Interviewer: The target is rubrerythrin from Thermotogaceae, possibly a single domain of it: MVSLGDLLSIALKIEASGYEFYSNLSRQHSDSLQKFFSDLAEQERQHQEIFRKLIEDDKKKNASLSNWIEEETAGYLKSLADVSIFPNIEKMKTNMTSQDALNFAIGVEKDSIIFYSELIPYIEEEKQIIKEIIAEEKRHLMDLLSIKL

The starting design is an 88-residue minibinder: NSLAEAEMARLKRVAAEYSPRFKRGLALKYSNDPNAEIEIEPRQEGDRVVLYITVRAYGFIIRNRVIIRHEDGRVLINAELLSNVPAQ

Backbone model:
């Protein structure tokens, strides 16, 4: 009795939080780190647009109730986000050291990868779009892990 | 009674299914802290099963509970943050 759109709304919240986080980091740094975090923020904004479109499309396709997800499964996915992802959002701080910001950013990328990977089995259409987002988040993670401070 | 026993058995099966999945996700998230500890303890509390999840990572202790319960013939799962404090 939970629509796919409701779960995609969780994904949208994850991307919006990532956007706010990277936007704040961009403002707190200069030089190449400013540019790097600004570029990541822009990609999170683009992912927000993709998820908004997927939510809109799901409303149109789900008038027949064919894409309803069992409440147990939806409860698990929401709880995964609540346990792993959303506690860290409230710990976003200004004035982090560059190493602290890097460690936190790595966690933000892992949050997205974890949740979207758990979501994939419950999506019948549009799997490829979400897989492409996962691939982009993995590239962000690799870029972050390659930074030496 | 036998209905209550069957309902609790179902909640315990749900807890057993999802506990490893929670642990795997948290282990991935905190894998860059070599001292990270993740504990999941299921407890039966009345007519519910509750997963107590403790993460010790990056100098913090984060405690959540995941409540697994019956409602109107359905299994519902929800999480609640209990605390998020410095380790010392």
């Amino acid at each position: 009795m939970v629509s796919l759109g409701d779960l995609l709304s969780i994904a949208l919240k994850i991307e919006a939080s990532g956007y706010e986080f990277y936007s704040n980091l961009s403002r707190q740094h200069s030089d190449s780190l400013q540019k790097f975090f600004s570029d990541l923020a822009e990609q999170e904004r683009q992912h927000q647009e993709i998820f908004r479109k997927l939510i809109e499309d799901d409303k149109k396709k789900n008038a027949s109730l064919s894409n309803w997800i069992e409440e147990e499964t939806a409860g698990y996915l929401k709880s995964l986000a609540d346990v792993s992802i959303f506690p860290n959002i409230e710990k976003m701080k200004t004035n982090m050291t560059s190493q602290d910001a890097l460690n936190f950013a790595i966690g933000v990328e892992k949050d997205s990868i974890i949740f979207y990977s758990e979501l994939i089995p419950y999506i019948e259409e549009e799997k490829q779009i979400i897989k492409e987002i996962i691939a982009e988040e993995k590239r962000h993670l690799m870029d972050l892990l390659s930074i030496k401070l | 009674n036998s209905l209550a026993e069957a309902e609790m058995a179902r909640l315990k099966r749900v807890a057993a299914e999802y506990s490893p999945r929670f642990k795997r996700g948290l282990a991935l998230k905190y894998s860059n802290d070599p001292n990270a500890e993740i504990e999941i303890e299921p407890r039966q509390e009345g007519d519910r099963v509750v997963l107590y999840i403790t993460v010790r990572a990056y100098g913090f202790i984060i405690r959540n509970r995941v409540i697994i319960r019956h409602e109107d013939g359905r299994v519902l799962i929800n999480a609640e943050l209990l605390s998020n404090v410095p380790a010392q």

Where do they meet?

Designer: On a helical surface of the target, running from E71 to K91 and including K110, D111, I114 and E118. The binder covers it with its first helix and several strands. All structures and outcomes here are computed by a model, not measured. Each candidate is compared with the baseline, the best design so far.

Interviewer: What about Y to L at binder position 18?

Designer: Y18, in the helix, hydrogen-bonds to target E72 and packs against it and Y76. The substitution brings a large predicted loss. L18 keeps only Y76, and binder V14, I77 and A79 also lose contacts. Leucine probably lacks the reach and hydroxyl needed to hold E72.

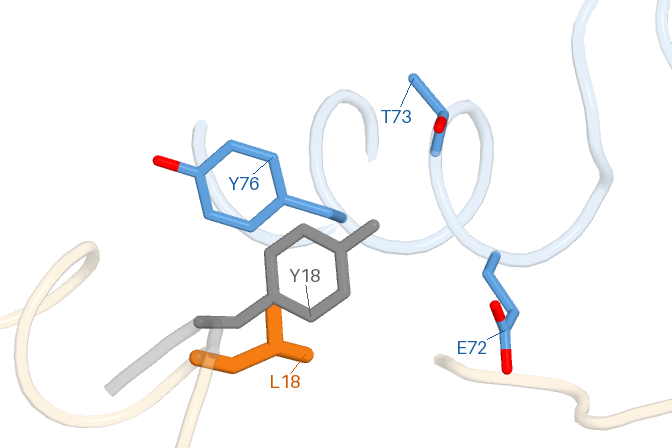
Y to L at position 18 beside target E72, T73 and Y76, with the old side chain gray, the new one orange and target residues blue. These views use one predicted model apiece and draw its polar contacts as dashes; some don't hold up in repeat predictions, and the text doesn't count them.

Interviewer: And N to F at position 32?

Designer: This loop residue only grazes target I106, K110 and L145. The candidate is predicted to bind much worse. F32 actually packs against all three, so the contacts don't explain the result.

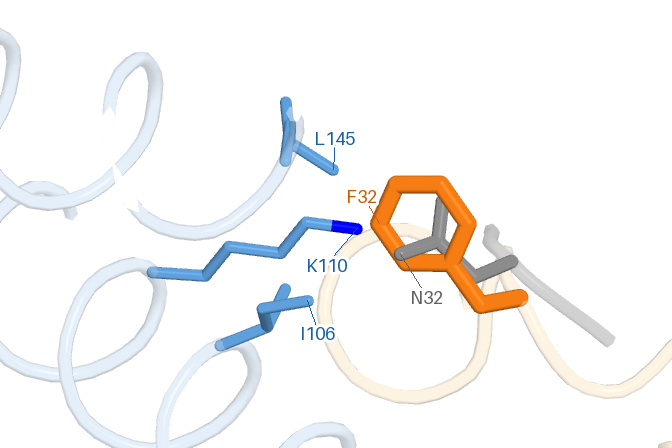
N to F at position 32, near target I106, K110 and L145.

Interviewer: Suppose Y to L at 18 comes with L to A at 28, R to V at 43 and N to Q at 78.

Designer: Besides Y18's contacts, L28 packs on target I114 and its backbone bonds to K110. R43 has no lasting contact, and N78 brushes target S79. This is a poorer predicted binder. L18 again releases E72, and A28 loses I114 but keeps the backbone bond. Binder R10 gains a salt bridge to E72, and E17 is no longer close to that like charge. These shifts may explain why the drop is milder than with L18 alone.

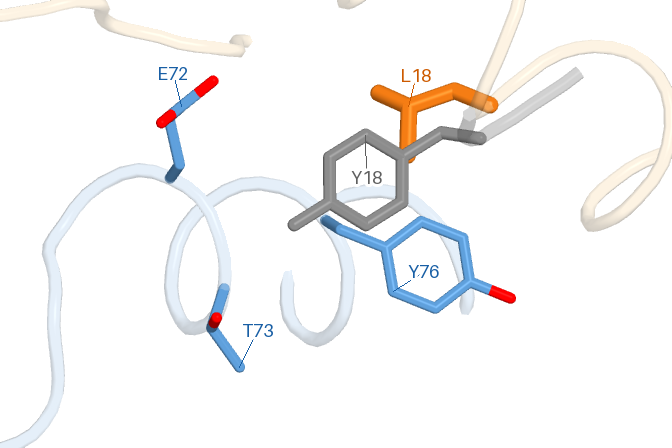
Y to L at position 18, with target E72, T73 and Y76.

Interviewer: What happens with K to H at position 29?

Designer: K29, in the helix, forms a salt bridge with target D111 and a hydrogen bond to the S84 backbone. The change is predicted to be very harmful. H29 bonds to N88, D111 and the G107 backbone, but both original links go, as does binder Y18's bond to E72. A shorter, mostly neutral ring seems unable to stand in for lysine.

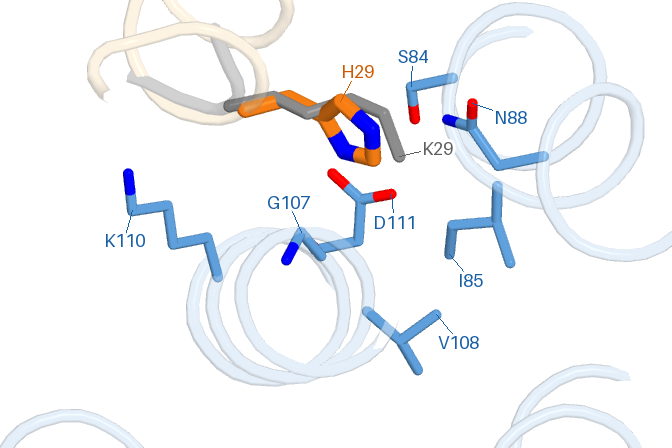
K to H at position 29, among target S84, N88, G107 and D111.

Interviewer: How does I to W at position 53 fare?

Designer: I53, on the second strand, rests against target V83. The predicted loss is large, and the model finds no reliable placement for the binder. Tryptophan may be too bulky here.

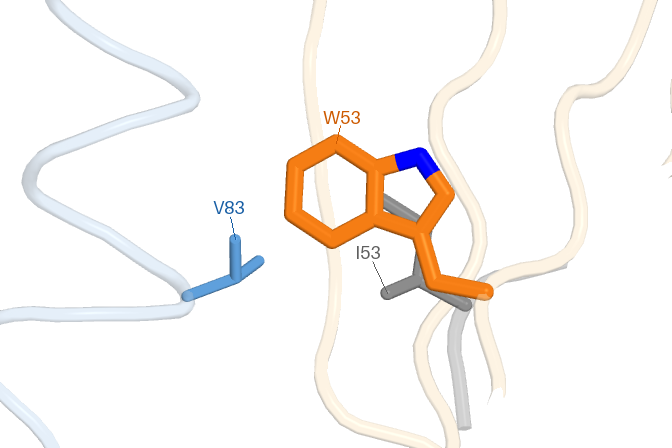
I to W at position 53, next to target V83.

Interviewer: And F to M at position 22?

Designer: F22 lies against target Y76, S79 and L80. The candidate is a far poorer predicted binder, with an uncertain pose. Methionine is hydrophobic too, but this patch may need a broad, rigid ring.

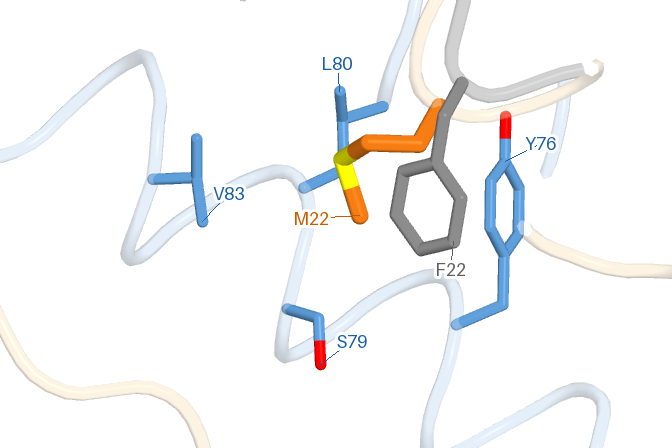
F to M at position 22, facing target Y76, S79, L80 and V83.

Interviewer: Take R to H at 10, V to N at 75, I to T at 77 and N to V at 84 together.

Designer: R10 skims target E72, V75 packs on it, I77 covers E72, G75 and Y76, and N84 bonds to K91. The set is predicted to bind far worse, and no dependable complex emerges. Making the strand's packing residues polar could contribute, but no substitution is isolated.

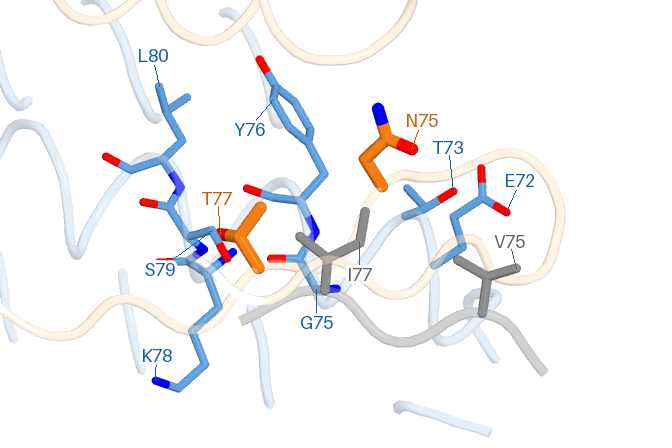
I to T at 77 and V to N at 75, overlaid on the baseline pose near target E72, G75 and Y76.

Interviewer: What about R to N at 21, G to P at 25, K to R at 29 and N to R at 64?

Designer: R21 packs on target Y76 and pairs with E118, G25 just reaches I114, K29 holds S84 and D111, and N64 meets V83. The result is a heavy predicted loss with no trustworthy pose. Proline could disrupt the helix, and asparagine cannot form R21's salt bridge, though the causes can't be separated.

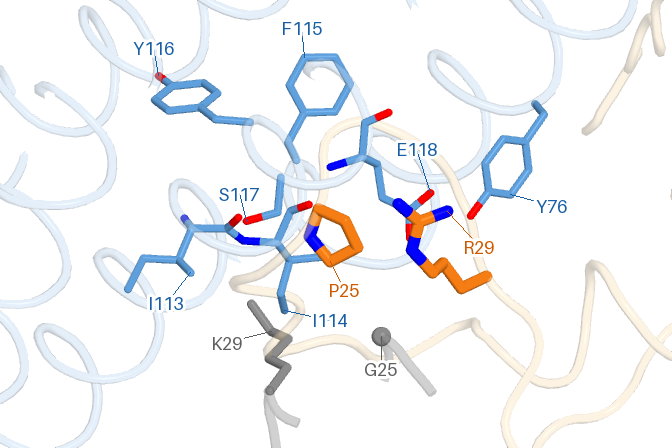
K to R at 29 and G to P at 25, overlaid on the baseline pose with target Y76, I114 and E118.

Interviewer: And V to A at position 66?

Designer: V66, on the third strand, has only glancing contact with target S79 and V83. Trimming it is predicted to be very harmful and leaves the binder's placement unclear. Such light contacts don't account for that; valine may support the binder's own sheet.

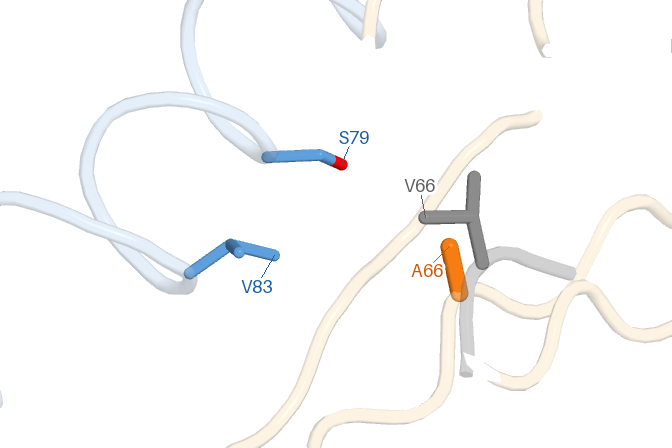
V to A at position 66, near target S79 and V83.

Interviewer: Consider Y to L at 18, A to Y at 27, K to E at 29 and N to D at 32.

Designer: Y18 holds target E72 and Y76, K29 holds S84 and D111, N32 lightly meets the K110 area, and A27 has no regular partner. This is a much poorer predicted binder, without a convincing pose. L18 is already costly alone, and an acid at 29 would probably repel D111.

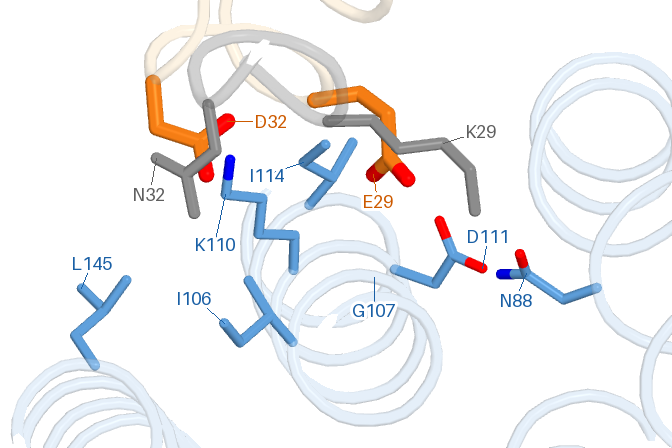
K to E at 29 and N to D at 32, near target N88, K110 and D111.

Interviewer: What does N to Q at position 84 do?

Designer: N84, on the fourth strand, hydrogen-bonds to target K91. The candidate is predicted to bind worse. Q84 merely brushes P87 and K91, suggesting that the longer side chain carries its amide out of bonding position.

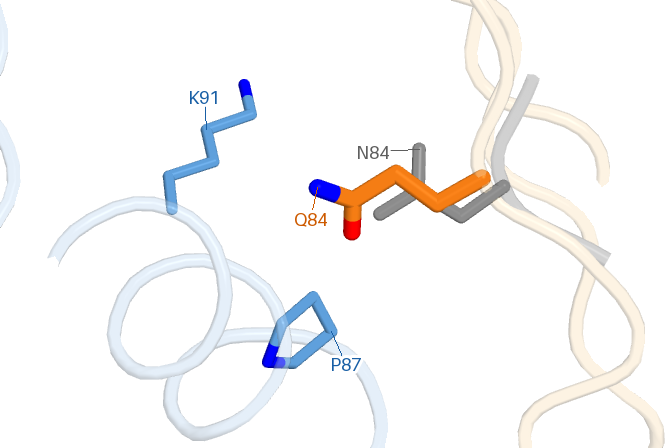
N to Q at position 84, beside target P87 and K91.

Interviewer: How about F to M at 60, V to T at 66, L to K at 76 and I to L at 77?

Designer: F60 packs on target K91, V66 skims S79 and V83, L76 meets E71, and I77 covers E72, G75 and Y76. Together they bring a large predicted loss, and the pose is unresolved. All are strand residues, so the sheet's fit may suffer.

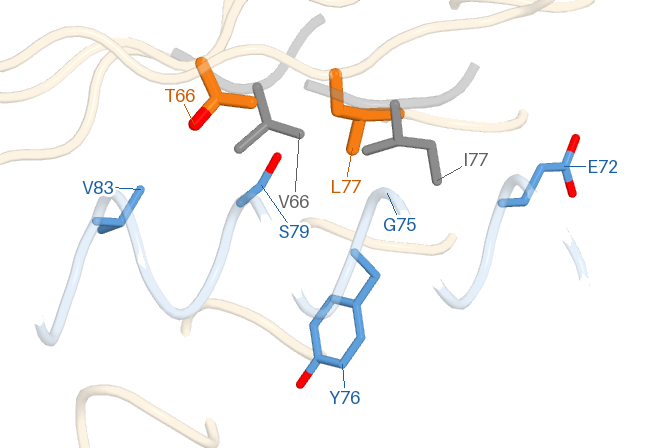
I to L at 77 and V to T at 66, along target E72, Y76, S79 and V83.

Interviewer: And F to V at 60, I to L at 77, A to I at 79 and N to P at 84?

Designer: F60 and N84 both contact target K91, and I77 sits by Y76. A79 packs on target S79 and bonds to it through its backbone. The combination is predicted to be highly harmful, with no reliable docking. Crowding at 79 or proline's constraint on the strand could be responsible.

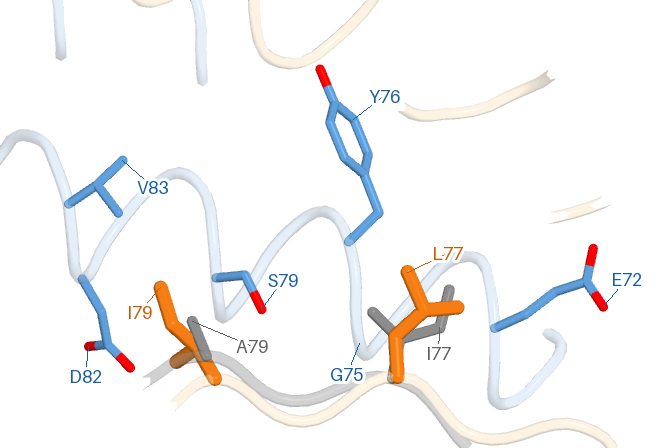
I to L at 77 and A to I at 79, against target G75, Y76, S79 and D82.

Interviewer: Suppose we have Y to A at 18, K to R at 29, V to H at 75 and N to Q at 84.

Designer: Y18 and V75 meet target E72, K29 pairs with D111, and N84 bonds to K91. The candidate is predicted to bind much worse, and its position is uncertain. Removing the tyrosine ring probably hurts, and Q84 is unfavorable alone, so this says little about R29.

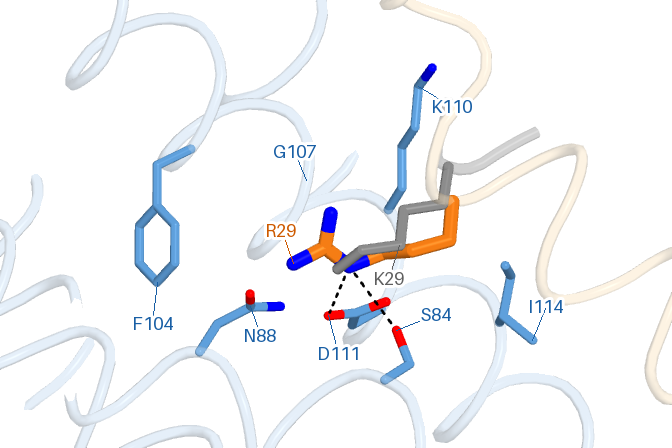
K to R at position 29, among target S84, N88, K110 and D111.

Interviewer: What of R to K at 21, Y to T at 30, R to L at 74 and A to Q at 79?

Designer: R21 and R74 form salt bridges with target E118 and E71 respectively, Y30 grazes N88, and A79 sits against S79. The predicted loss is severe, with no well-defined complex. Glutamine may crowd position 79, as isoleucine might, but neither appears alone.

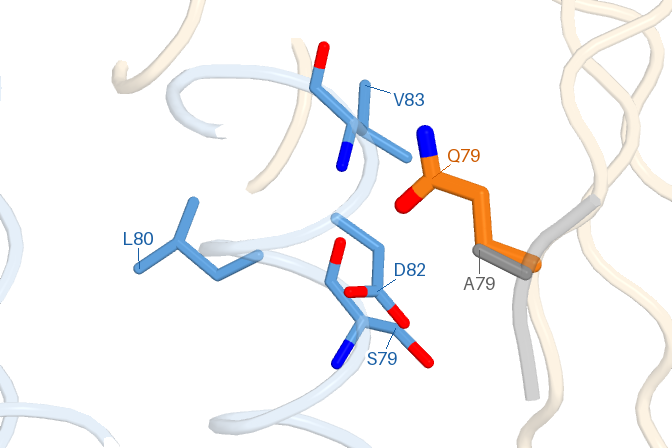
A to Q at position 79, overlaid on the baseline pose by target S79, L80, D82 and V83.

Interviewer: And E to K at position 17?

Designer: E17, in the helix, sits close to target E72, another negative charge. Reversing it gives a predicted gain, and this becomes the baseline. K17 forms a salt bridge with E72, though binder V75 loses its contact there. Turning repulsion into attraction is the likely benefit.

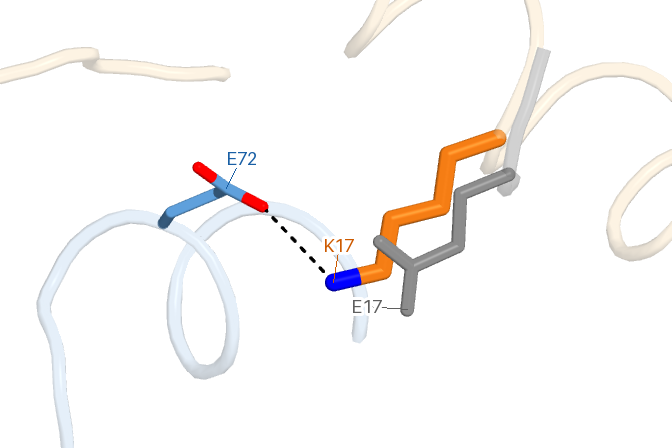
E to K at position 17, beside target E72.

Interviewer: What about R to Q at position 74?

Designer: R74 packs on target E71 and forms a salt bridge with it. The substitution is predicted to be harmless but no real help, so the baseline keeps R74. Q74 retains the packing without the charge pair, and binder N84 stops packing on K91. That salt bridge appears dispensable.

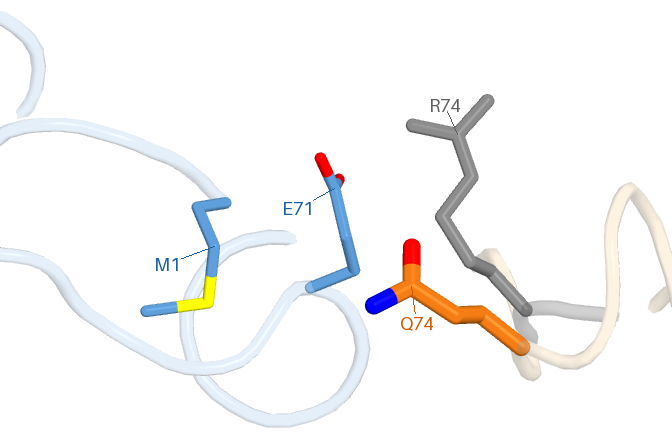
R to Q at position 74, near target M1 and E71.

Interviewer: How does K to Y at position 29 compare?

Designer: The lysine links target S84 and D111. With tyrosine, the design is a far poorer predicted binder. Y29 packs on N88, F104, G107, V108 and D111, but lysine's polar links vanish, along with binder I53's contact with V83 and N84's packing on K91. As with histidine, new contacts apparently can't replace lysine's reach and charge.

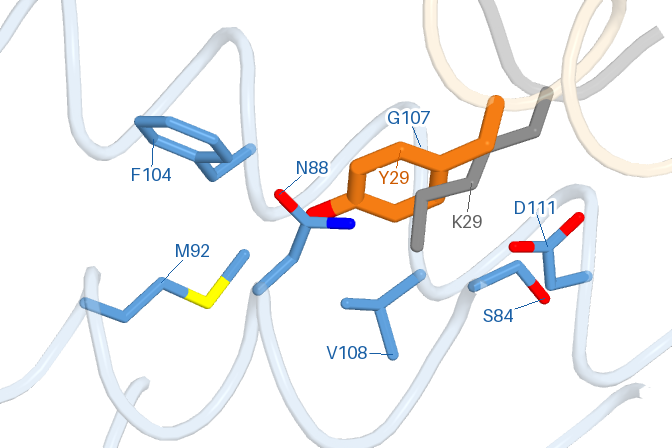
K to Y at position 29, among target S84, N88, F104, G107, V108 and D111.

Interviewer: And G to A at 25, Q to R at 44, F to W at 60 and H to F at 70?

Designer: G25 skims target I114, F60 packs on K91, and Q44 and H70 have no consistent target contact. The candidate is predicted to bind better, and all four substitutions join the baseline. A25 lightly touches L80 as well as I114, and W60 stays on K91, while N84 loses its packing there. R44 and F70 still have no steady partner. Alanine may steady the helix and tryptophan may cover K91 better, but none can take individual credit.

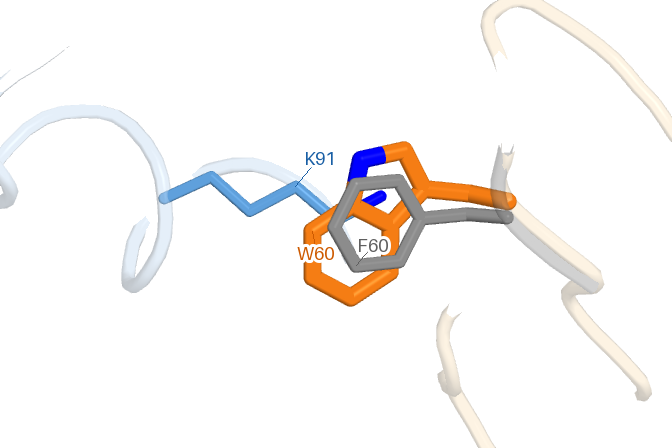
F to W at position 60, against target K91.

Interviewer: Which design comes out best overall?

Designer: That one, carrying K17, A25, R44, W60 and F70. It is predicted to bind far better than the start, with a confidently modelled interface. Its sequence is: NSLAEAEMARLKRVAAKYSPRFKRALALKYSNDPNAEIEIEPRREGDRVVLYITVRAYGWIIRNRVIIRFEDGRVLINAELLSNVPAQ

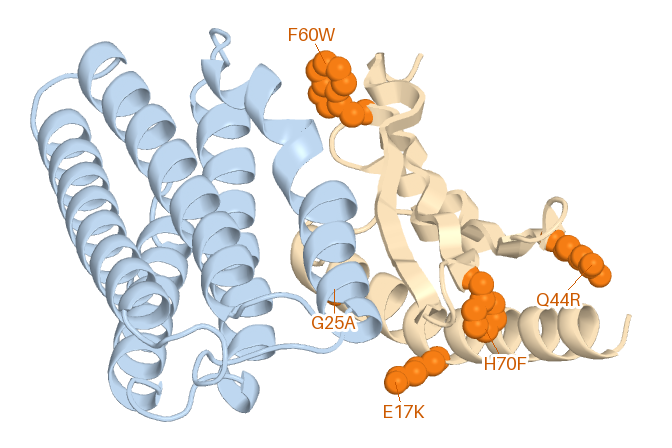
The whole final complex, with the target pale blue, the binder pale orange and side chains that differ from the start as orange spheres.

Interviewer: So what does this target want from a binder?

Designer: The predictions favor a hydrophobic center bordered by matched charges. Binder F22 supplies an aromatic ring for target Y76 and L80, and Y18 adds a ring whose hydroxyl can reach E72. Binder L26 and I53 meet target V83, while I77 and a small A79 lie along the helix around G75 to S79. Valine at 66 is worth keeping despite its light contact.

Around that center, they favor lysine at binder position 17 for target E72 and lysine at 29 for D111 and the S84 backbone. Binder R21 pairs with E118, though it is never changed alone, whereas the charge at 74 seems optional. Near target K91, the best design has a large aromatic at 60 and a short amide at 84.

They disfavor an acid facing E72, giving up the rings at 18 or 22, and putting rings at 29, 32 or 53. Extra contacts alone don't make a better predicted binder.